# Mutating an antibody Fv against a halobacterial output domain

The target is a halobacterial output domain-containing protein from Natronococcus.

Target sequence: MTETSLPDRNEPPGSTSESELTTEIVYAVARVSDTDPTALPPLYDVIDTDALNALVGCSRSTLDSITFRYYGYTVTVTADGDVTVASTT

Starting Fv, with heavy (HC) and light (LC) chains each numbered sequentially: VH: EVQLVESGAEVKKPGSSVKVSCKASGYTFTSGRIHWVRQAPGQGLEWMGGITPIYEFPYYAQKFQGRVTITADESTSTAYMELSSLRSEDTAVYYCARSKRGNRAKLDVWGQGTTVTVSS VL: QSALTQPASVSGSLGQSVTISCTGTSSDVEGLKGVSWYQQHPGKAPNLMIYETNRASGVSNRFSGSKSGNTASLTISGLQAEDEADYYCSSRARRLNIVFGGGTKLTVL

Folding the sequences together gives this model.
Amino acid sequence: MTETSLPDRNEPPGSTSESELTTEIVYAVARVSDTDPTALPPLYDVIDTDALNALVGCSRSTLDSITFRYYGYTVTVTADGDVTVASTT
Amino acid sequence: EVQLVESGAEVKKPGSSVKVSCKASGYTFTSGRIHWVRQAPGQGLEWMGGITPIYEFPYYAQKFQGRVTITADESTSTAYMELSSLRSEDTAVYYCARSKRGNRAKLDVWGQGTTVTVSS
Amino acid sequence: QSALTQPASVSGSLGQSVTISCTGTSSDVEGLKGVSWYQQHPGKAPNLMIYETNRASGVSNRFSGSKSGNTASLTISGLQAEDEADYYCSSRARRLNIVFGGGTKLTVL
Repeated sequence: MTETSLPDRNEPPGSTSESELTTEIVYAVARVSDTDPTALPPLYDVIDTDALNALVGCSRSTLDSITFRYYGYTVTVTADGDVTVASTT
Repeated sequence: EVQLVESGAEVKKPGSSVKVSCKASGYTFTSGRIHWVRQAPGQGLEWMGGITPIYEFPYYAQKFQGRVTITADESTSTAYMELSSLRSEDTAVYYCARSKRGNRAKLDVWGQGTTVTVSS
Repeated sequence: QSALTQPASVSGSLGQSVTISCTGTSSDVEGLKGVSWYQQHPGKAPNLMIYETNRASGVSNRFSGSKSGNTASLTISGLQAEDEADYYCSSRARRLNIVFGGGTKLTVL
């Protein structure tokens, strides 16, 4: 059984089930919320991370962005993979 | 004017490490990403990895995972790339380059390049 | 082998047009997203010429980019001596990666 955790910022990412995109989202919300990334709820409890990675990782040109709520923040991920985190509005 | 200025040339022995700096100016350092691209003599461009400084999040090409560490220091607007366990085939010019948010793959500003020579 | 294939060299005479191709050969670059073209003169850093189909600031309209399927193309019309350089395509890839093609040496005859 593989234990999944957030990679260290100075360590290569490479967990079997996590992607660079999924990890960046958790780090982005952790930074904005001033919270340890390991203390955040798992992203997969909030959104289907496989579907998210497939939509952004698939190089289809018609997707503009995906927006969802995570840990009280609004997270936007563009088709280019840019992550933006905003306070609740 | 947006600029990226890299540290000076390095001569290294096999098995050692090198750390190249890339100082950004003329834009808000946390508004974009910094990438590292190398070019061996007579060869093409090879992307090594990058960092999103606002989130301090590095990401790497698989070939370099385990040997490269990319960091950023917002207070000095400087990114760093450290390559360990150097071999002769790591002899190359190492470039840093910037992309803006929203255009991750558009490397619109490049450093002048840092020559790293690995020899016995 | 690179996930992006470019011809090793192309040539053309002054005033003519040449086209440099860049073809995605793996699922990593499926659909060729964020294709960019860079010009590199000897001893210099690469210089962004085209992102997708848009010219970078200050780039002559003799340079144009296009894409069809898994192939992107850079066309240089009205060749001039200073166009002699190496040209690289790049594309975004999975896992926030960027890949470069192997490069094309353009010779102006």

Every structure here, like every gain, loss or lack of effect, is computed rather than measured.

## Trial 1: HC R101G and LC L96F

HC R101, in CDR-H3, hydrogen-bonds to target T84 and the V83 backbone, while LC L96, in CDR-L3, grazes target E20, E24 and G81. Changing them to glycine and phenylalanine is predicted to be deleterious. No reliable binding mode emerges, and either lost hydrogen bonds or added bulk could be responsible. The starting Fv remains the template, the running best on which each trial builds.

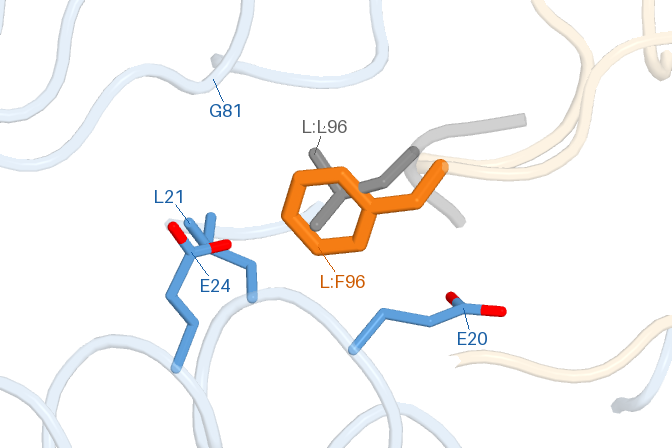
LC L96F near target E20, L21, E24 and G81, with the old side chain gray, the new one orange and target residues blue. In every panel, a dashed line is a polar contact in that particular model; the text counts only contacts that most of the models share.

## Trial 2: LC K33R

LC K33, in CDR-L1, hydrogen-bonds to the backbone of target S59 and rests against R60. Arginine is predicted to be deleterious, and its contacts are uncertain. The charge is unchanged, so the broader guanidinium group may fit poorly beside target R60 in this template.

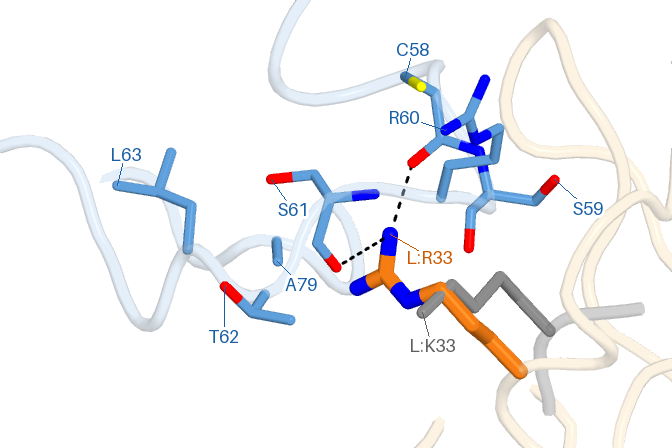
LC K33R beside target S59, R60 and their neighbors.

## Trial 3: LC L96G

Glycine removes the LC L96 side chain, which only brushes target E20, E24 and G81. The mutation is predicted to be deleterious and leaves the complex poorly defined. Leucine may fill useful space, or glycine may loosen CDR-L3.

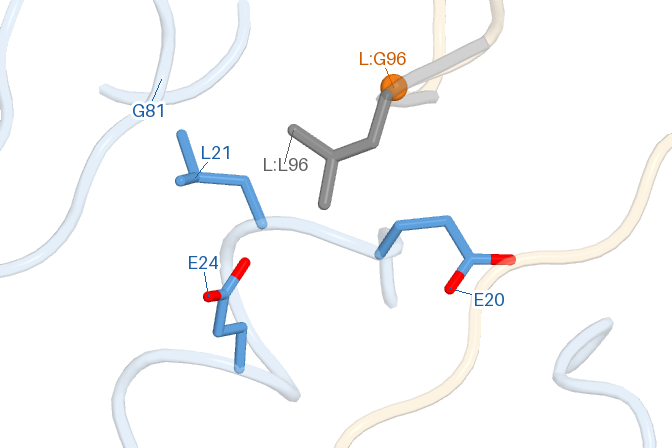
LC L96G, laid onto the template's pose, near target E20, L21, E24 and G81.

## Trial 4: HC G102L

HC G102 hydrogen-bonds through its backbone to target D82. Introducing leucine is predicted to be deleterious, with no dependable placement of the Fv. Glycine permits close approaches and unusual backbone angles, and this bond may require either.

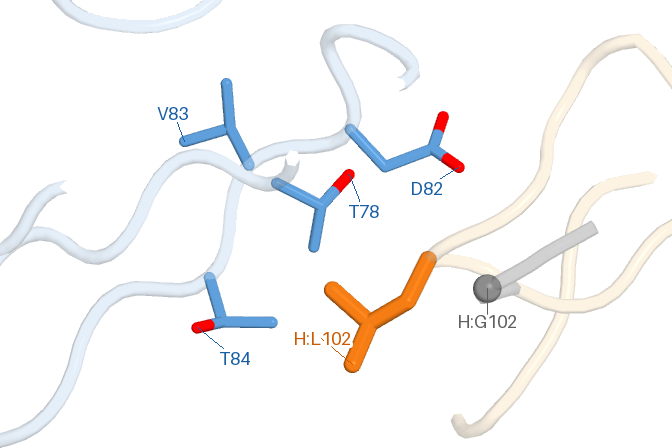
HC G102L near target T78, D82, V83 and T84.

## Trial 5: HC F57Y

In CDR-H2, HC F57 lies against the helical target residues E20, T23 and E24. Tyrosine, which adds only a hydroxyl, is predicted to be deleterious. Its contacts cannot be assigned, but the hydroxyl might lose water without finding a hydrogen-bond partner.

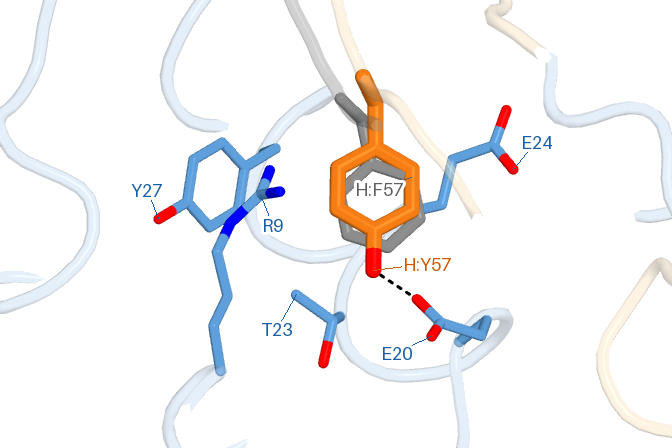
HC F57Y with target R9, E20, T23, E24 and Y27.

## Trial 6: LC K33Q

Glutamine removes the charge of LC K33, the partner of target S59 and R60. The effect is predicted to be neutral, and the template keeps lysine. Glutamine merely skims target G57 and S59, and LC R92 loses its hydrogen bond to the target A79 backbone. The lost contacts therefore seem to contribute little.

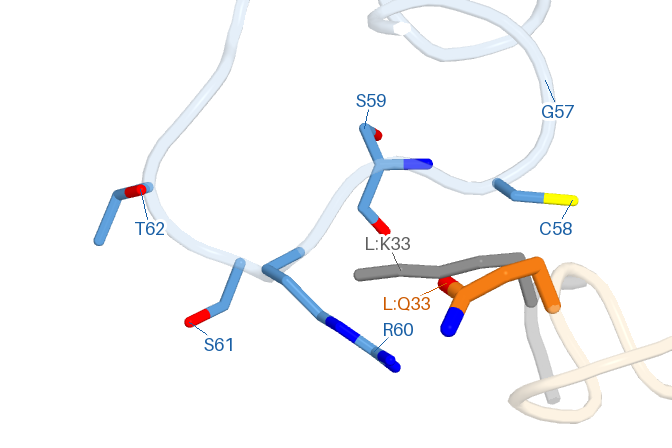
LC K33Q alongside target G57 through T62.

## Trial 7: HC F57R

Arginine replaces the HC F57 ring that covers target E20, T23 and E24, bringing a positive charge toward two glutamates. This is predicted to be deleterious, and no convincing complex results. Together with the tyrosine trial, it suggests that this surface favors nonpolar packing despite its acidic residues.

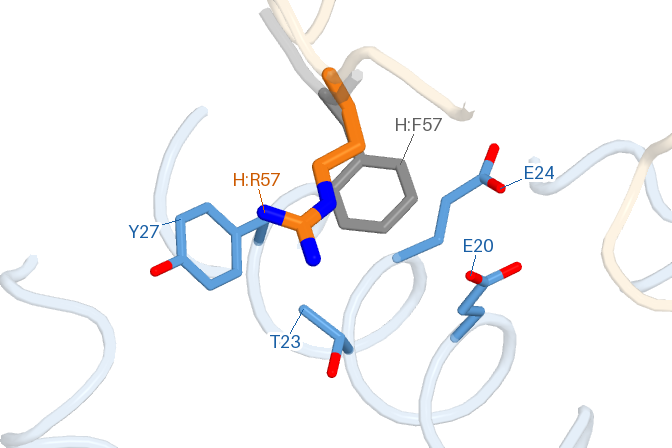
HC F57R near target E20, T23, E24 and Y27.

## Trial 8: LC N97H

LC N97, in CDR-L3, has no consistent contact with the target. Histidine is predicted to be beneficial and joins the template. It hydrogen-bonds to target E20, while HC Y59 gains packing against target E20 and E24 and a hydrogen bond to E24. HC R33 loses its bond to the target G81 backbone, and HC R104 its packing against target D80. The longer reach of the imidazole plausibly secures the helix well enough to outweigh these losses.

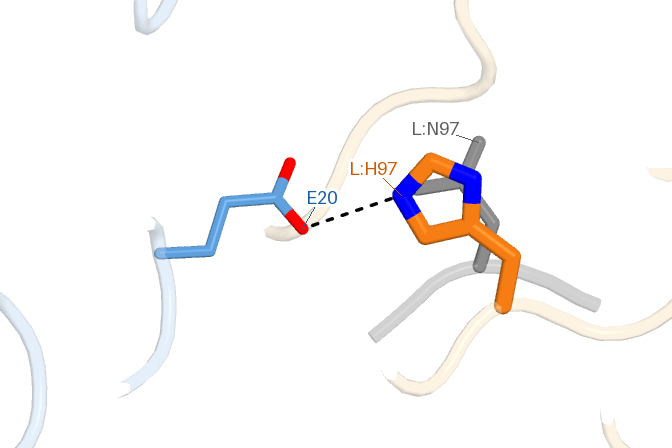
LC N97H beside target E20.

## Trial 9: HC F57Y/Y59W

Both HC residues lie against target E20 and E24, with F57 also touching target T23 and Y59 hydrogen-bonding to E24. The double mutation is predicted to be strongly deleterious, and the binding mode is unresolved. HC F57Y is unfavorable alone in the earlier template, and tryptophan may add crowding, though its share is not isolated.

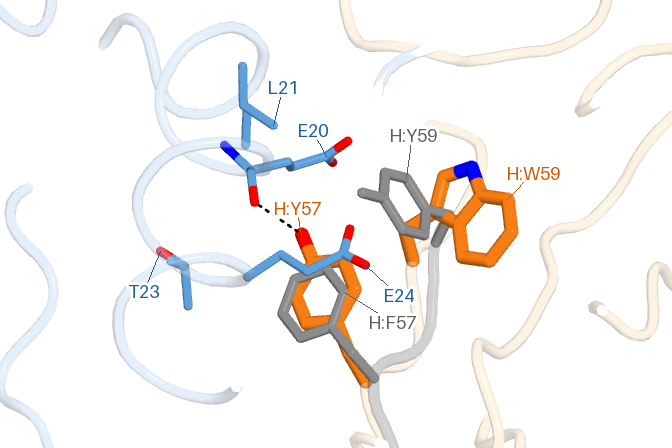
HC F57Y/Y59W near target E20, L21, T23 and E24.

## Trial 10: HC E56Q/R104Y

In this template, HC E56 lightly touches target R31, and HC R104 makes backbone-mediated hydrogen bonds with target D80. Replacing both with uncharged residues is predicted to be strongly deleterious. No trustworthy geometry emerges. Each mutation removes a charge complementary to its target neighbor, so either could contribute.

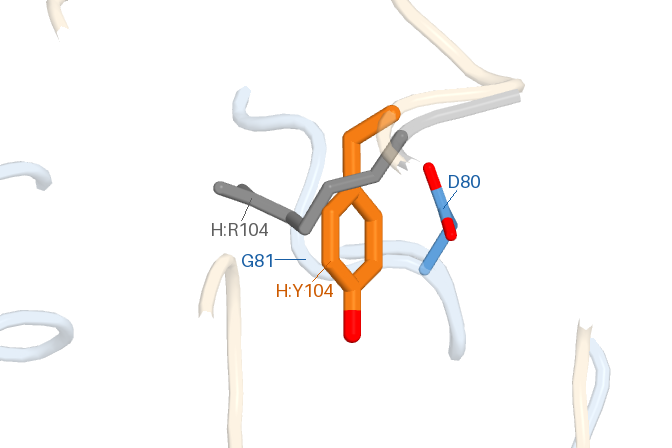
HC R104Y, laid onto the template's pose, beside target D80 and G81.

## Trial 11: HC Y55F

HC Y55 sits against target A28 and V83 and hydrogen-bonds to the V83 backbone. Removing its hydroxyl is predicted to be deleterious. The new contacts are uncertain, but phenylalanine keeps the ring, which points to the hydrogen bond as an anchor on the target strand.

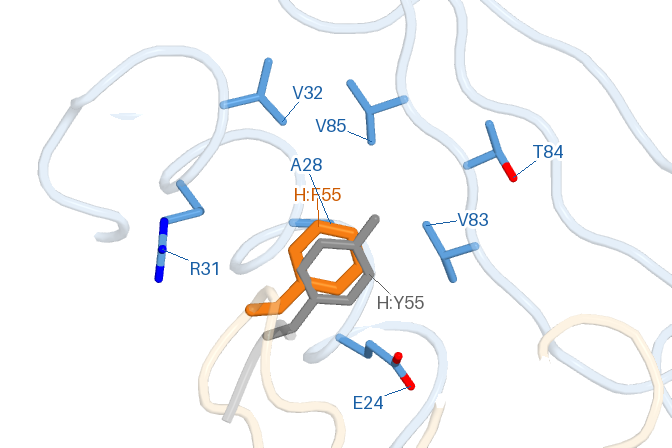
HC Y55F among target E24, A28, R31 and V83.

## Trial 12: HC P58W

HC P58, in CDR-H2, makes no lasting target contact in this template. Tryptophan here is predicted to be strongly deleterious, leaving the Fv without a clear placement. Contacts do not explain this result, although proline may hold the neighboring HC F57 in position.

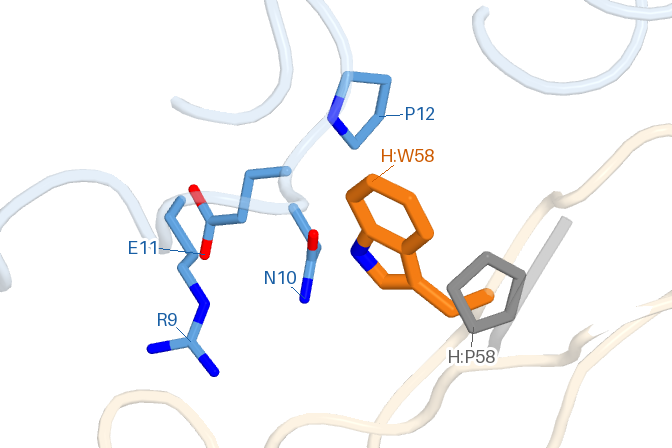
HC P58W near target R9 through P12.

## Trial 13: HC T52Y

The small HC T52 just reaches target E24. Its mutation to tyrosine is predicted to be deleterious. With no reliable structure to inspect, one possibility is that the ring cannot fit between CDR-H2 and the target helix.

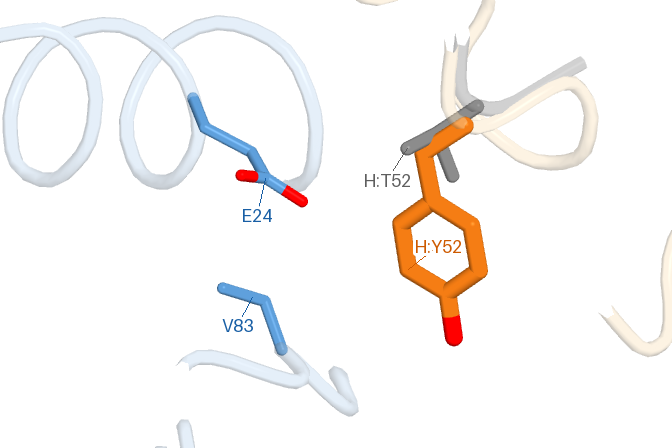
HC T52Y with target E24 and V83.

## Trial 14: HC R101Y

HC R101 now leans on target D82 and hydrogen-bonds to the V83 backbone. Tyrosine is predicted to be beneficial and is carried forward with LC N97H. It keeps the packing but loses the hydrogen bond, so the contacts alone do not explain the gain. A rigid ring may cover target D82 at less entropic cost than a flexible arginine.

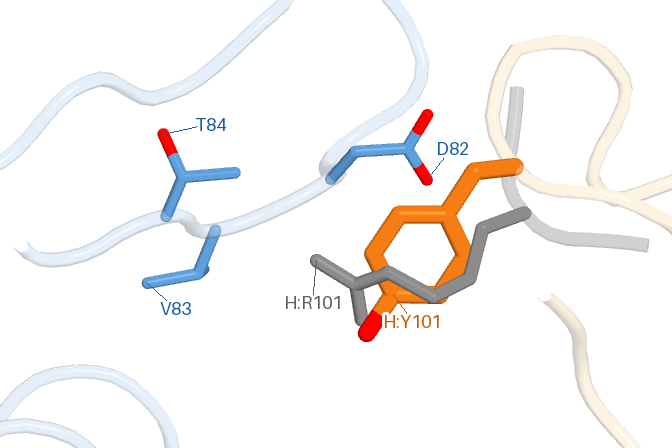
HC R101Y beside target D82, V83 and T84.

## Trial 15: LC L96Y

In the updated template, LC L96 nestles against target L21 and G81. Tyrosine is predicted to be strongly deleterious. It touches the same residues, but the Fv shifts, and HC Y59 loses its packing against target E20 and E24 and its hydrogen bond to E24. The larger ring appears to displace the binder without offering new interactions in return.

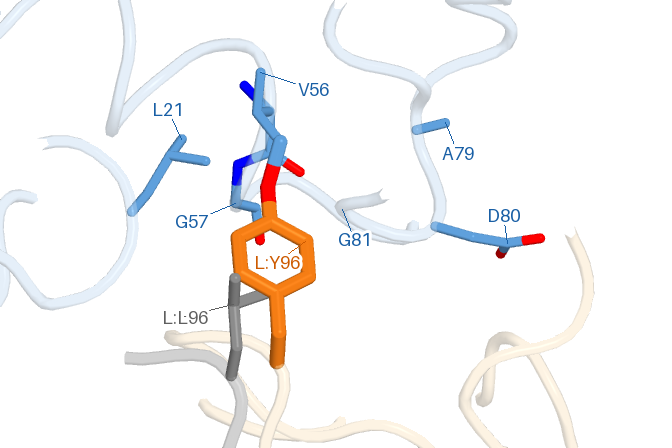
LC L96Y near target L21, V56, D80 and G81.

## Trial 16: HC Y101A and LC G31N

HC Y101 covers target D82, while LC G31, in CDR-L1, grazes target S59. Together, alanine and asparagine are predicted to be strongly deleterious, and the interface is undefined. Loss of the ring is a plausible cause, but so is strain in CDR-L1 from replacing a glycine.

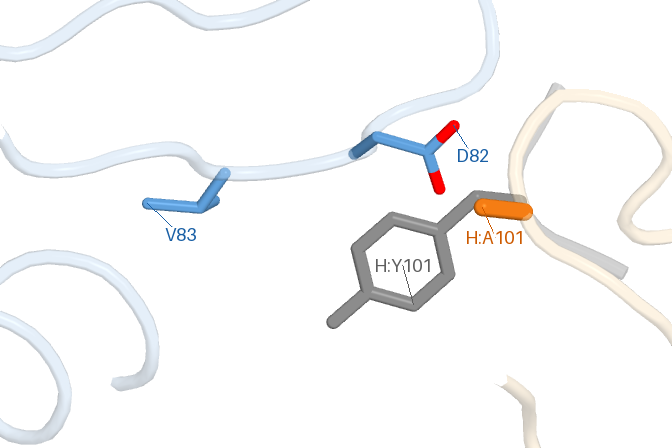
HC Y101A beside target D82 and V83.

## Trial 17: LC K33R

LC K33 now hydrogen-bonds to the backbone of target C58 and rests on S59. In this setting, arginine is predicted to be neutral, and lysine stays. Arginine retains only the S59 packing. Elsewhere, HC N103 loses a backbone hydrogen bond to target D80, and LC H97 its packing against target E20. The milder outcome than in trial 2 may reflect a position that no longer presses on target R60.

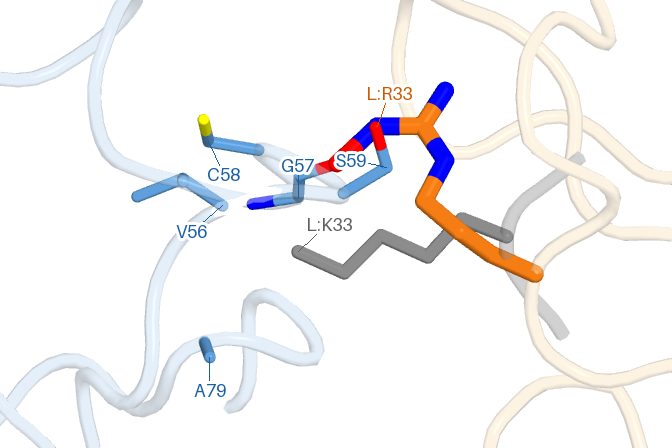
LC K33R near target V56 through S59 and A79.

## Trial 18: LC R95L/L96Y

LC R95 makes only glancing contact with target P13 and E20, and LC L96 lies against target L21 and G81. The pair of mutations is predicted to be beneficial, and both enter the template. The Fv shifts, with LC L95 settling against target L21, V56, D80 and G81. LC Y96 contacts target E20, L21 and E24 and hydrogen-bonds to E24. HC Y55 gains packing against target E24, while HC Y59 again loses its contacts with the helix.

Because LC L96Y alone is strongly deleterious in the same template, its effect depends on its neighbor. Leucine apparently takes over the nonpolar patch, letting tyrosine replace the interactions of HC Y59. LC R95L is not tested alone, so the gain belongs to the pair.

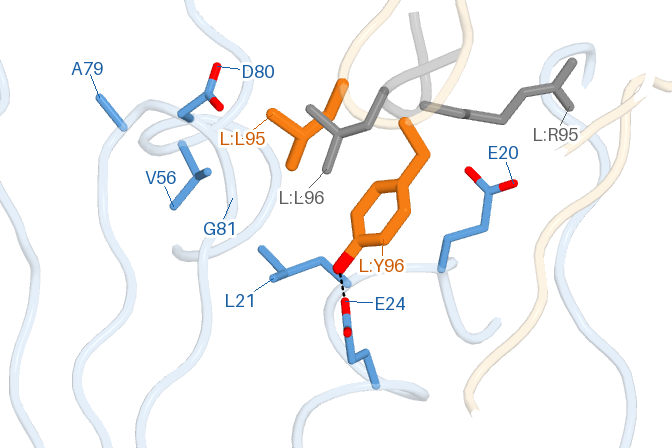
LC R95L/L96Y, with the old binder laid onto the new pose, near target E20, L21, E24, V56, D80 and G81.

## The resulting design

The best design carries HC R101Y and LC R95L/L96Y/N97H. Relative to the starting Fv, this combination is predicted to be strongly beneficial, and its interface is modelled with confidence.

Final sequence: VH: EVQLVESGAEVKKPGSSVKVSCKASGYTFTSGRIHWVRQAPGQGLEWMGGITPIYEFPYYAQKFQGRVTITADESTSTAYMELSSLRSEDTAVYYCARSKYGNRAKLDVWGQGTTVTVSS VL: QSALTQPASVSGSLGQSVTISCTGTSSDVEGLKGVSWYQQHPGKAPNLMIYETNRASGVSNRFSGSKSGNTASLTISGLQAEDEADYYCSSRARLYHIVFGGGTKLTVL

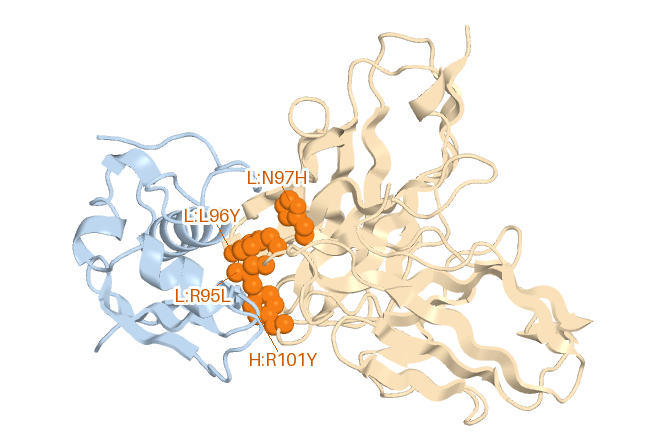
The final complex, with the target pale blue, the binder pale orange and the side chains that differ from the start as orange spheres.

## What this target wants from a binder

Along the target helix from E20 to R31, the predictions favor aromatic packing with well-placed hydrogen bonds. HC F57 supplies a nonpolar ring, LC H97 bonds to target E20, and HC T52 and LC Y96 bond to target E24. HC Y55 spans the helix and the strand, apparently needing its hydroxyl for the target V83 backbone. The acidic HC E56 and framework HC E74 form salt bridges with target R31.

Around target D80 and D82, the favored design keeps salt bridges from LC R92 and HC R33, respectively, though neither position is varied. It adds backbone hydrogen bonds from HC G102 and R104 and packing from tyrosine at HC 101. The nearby patch of target L21 and V56 suits leucine at LC 95 paired with tyrosine at LC 96. Contact with the target S59 loop seems less important.

The predictions disfavor bulky replacements at HC 52, 58 and 102, tyrosine or arginine at HC 57, and phenylalanine at HC 55. At LC 96, they argue against removing the side chain, or enlarging it without the accompanying leucine at LC 95.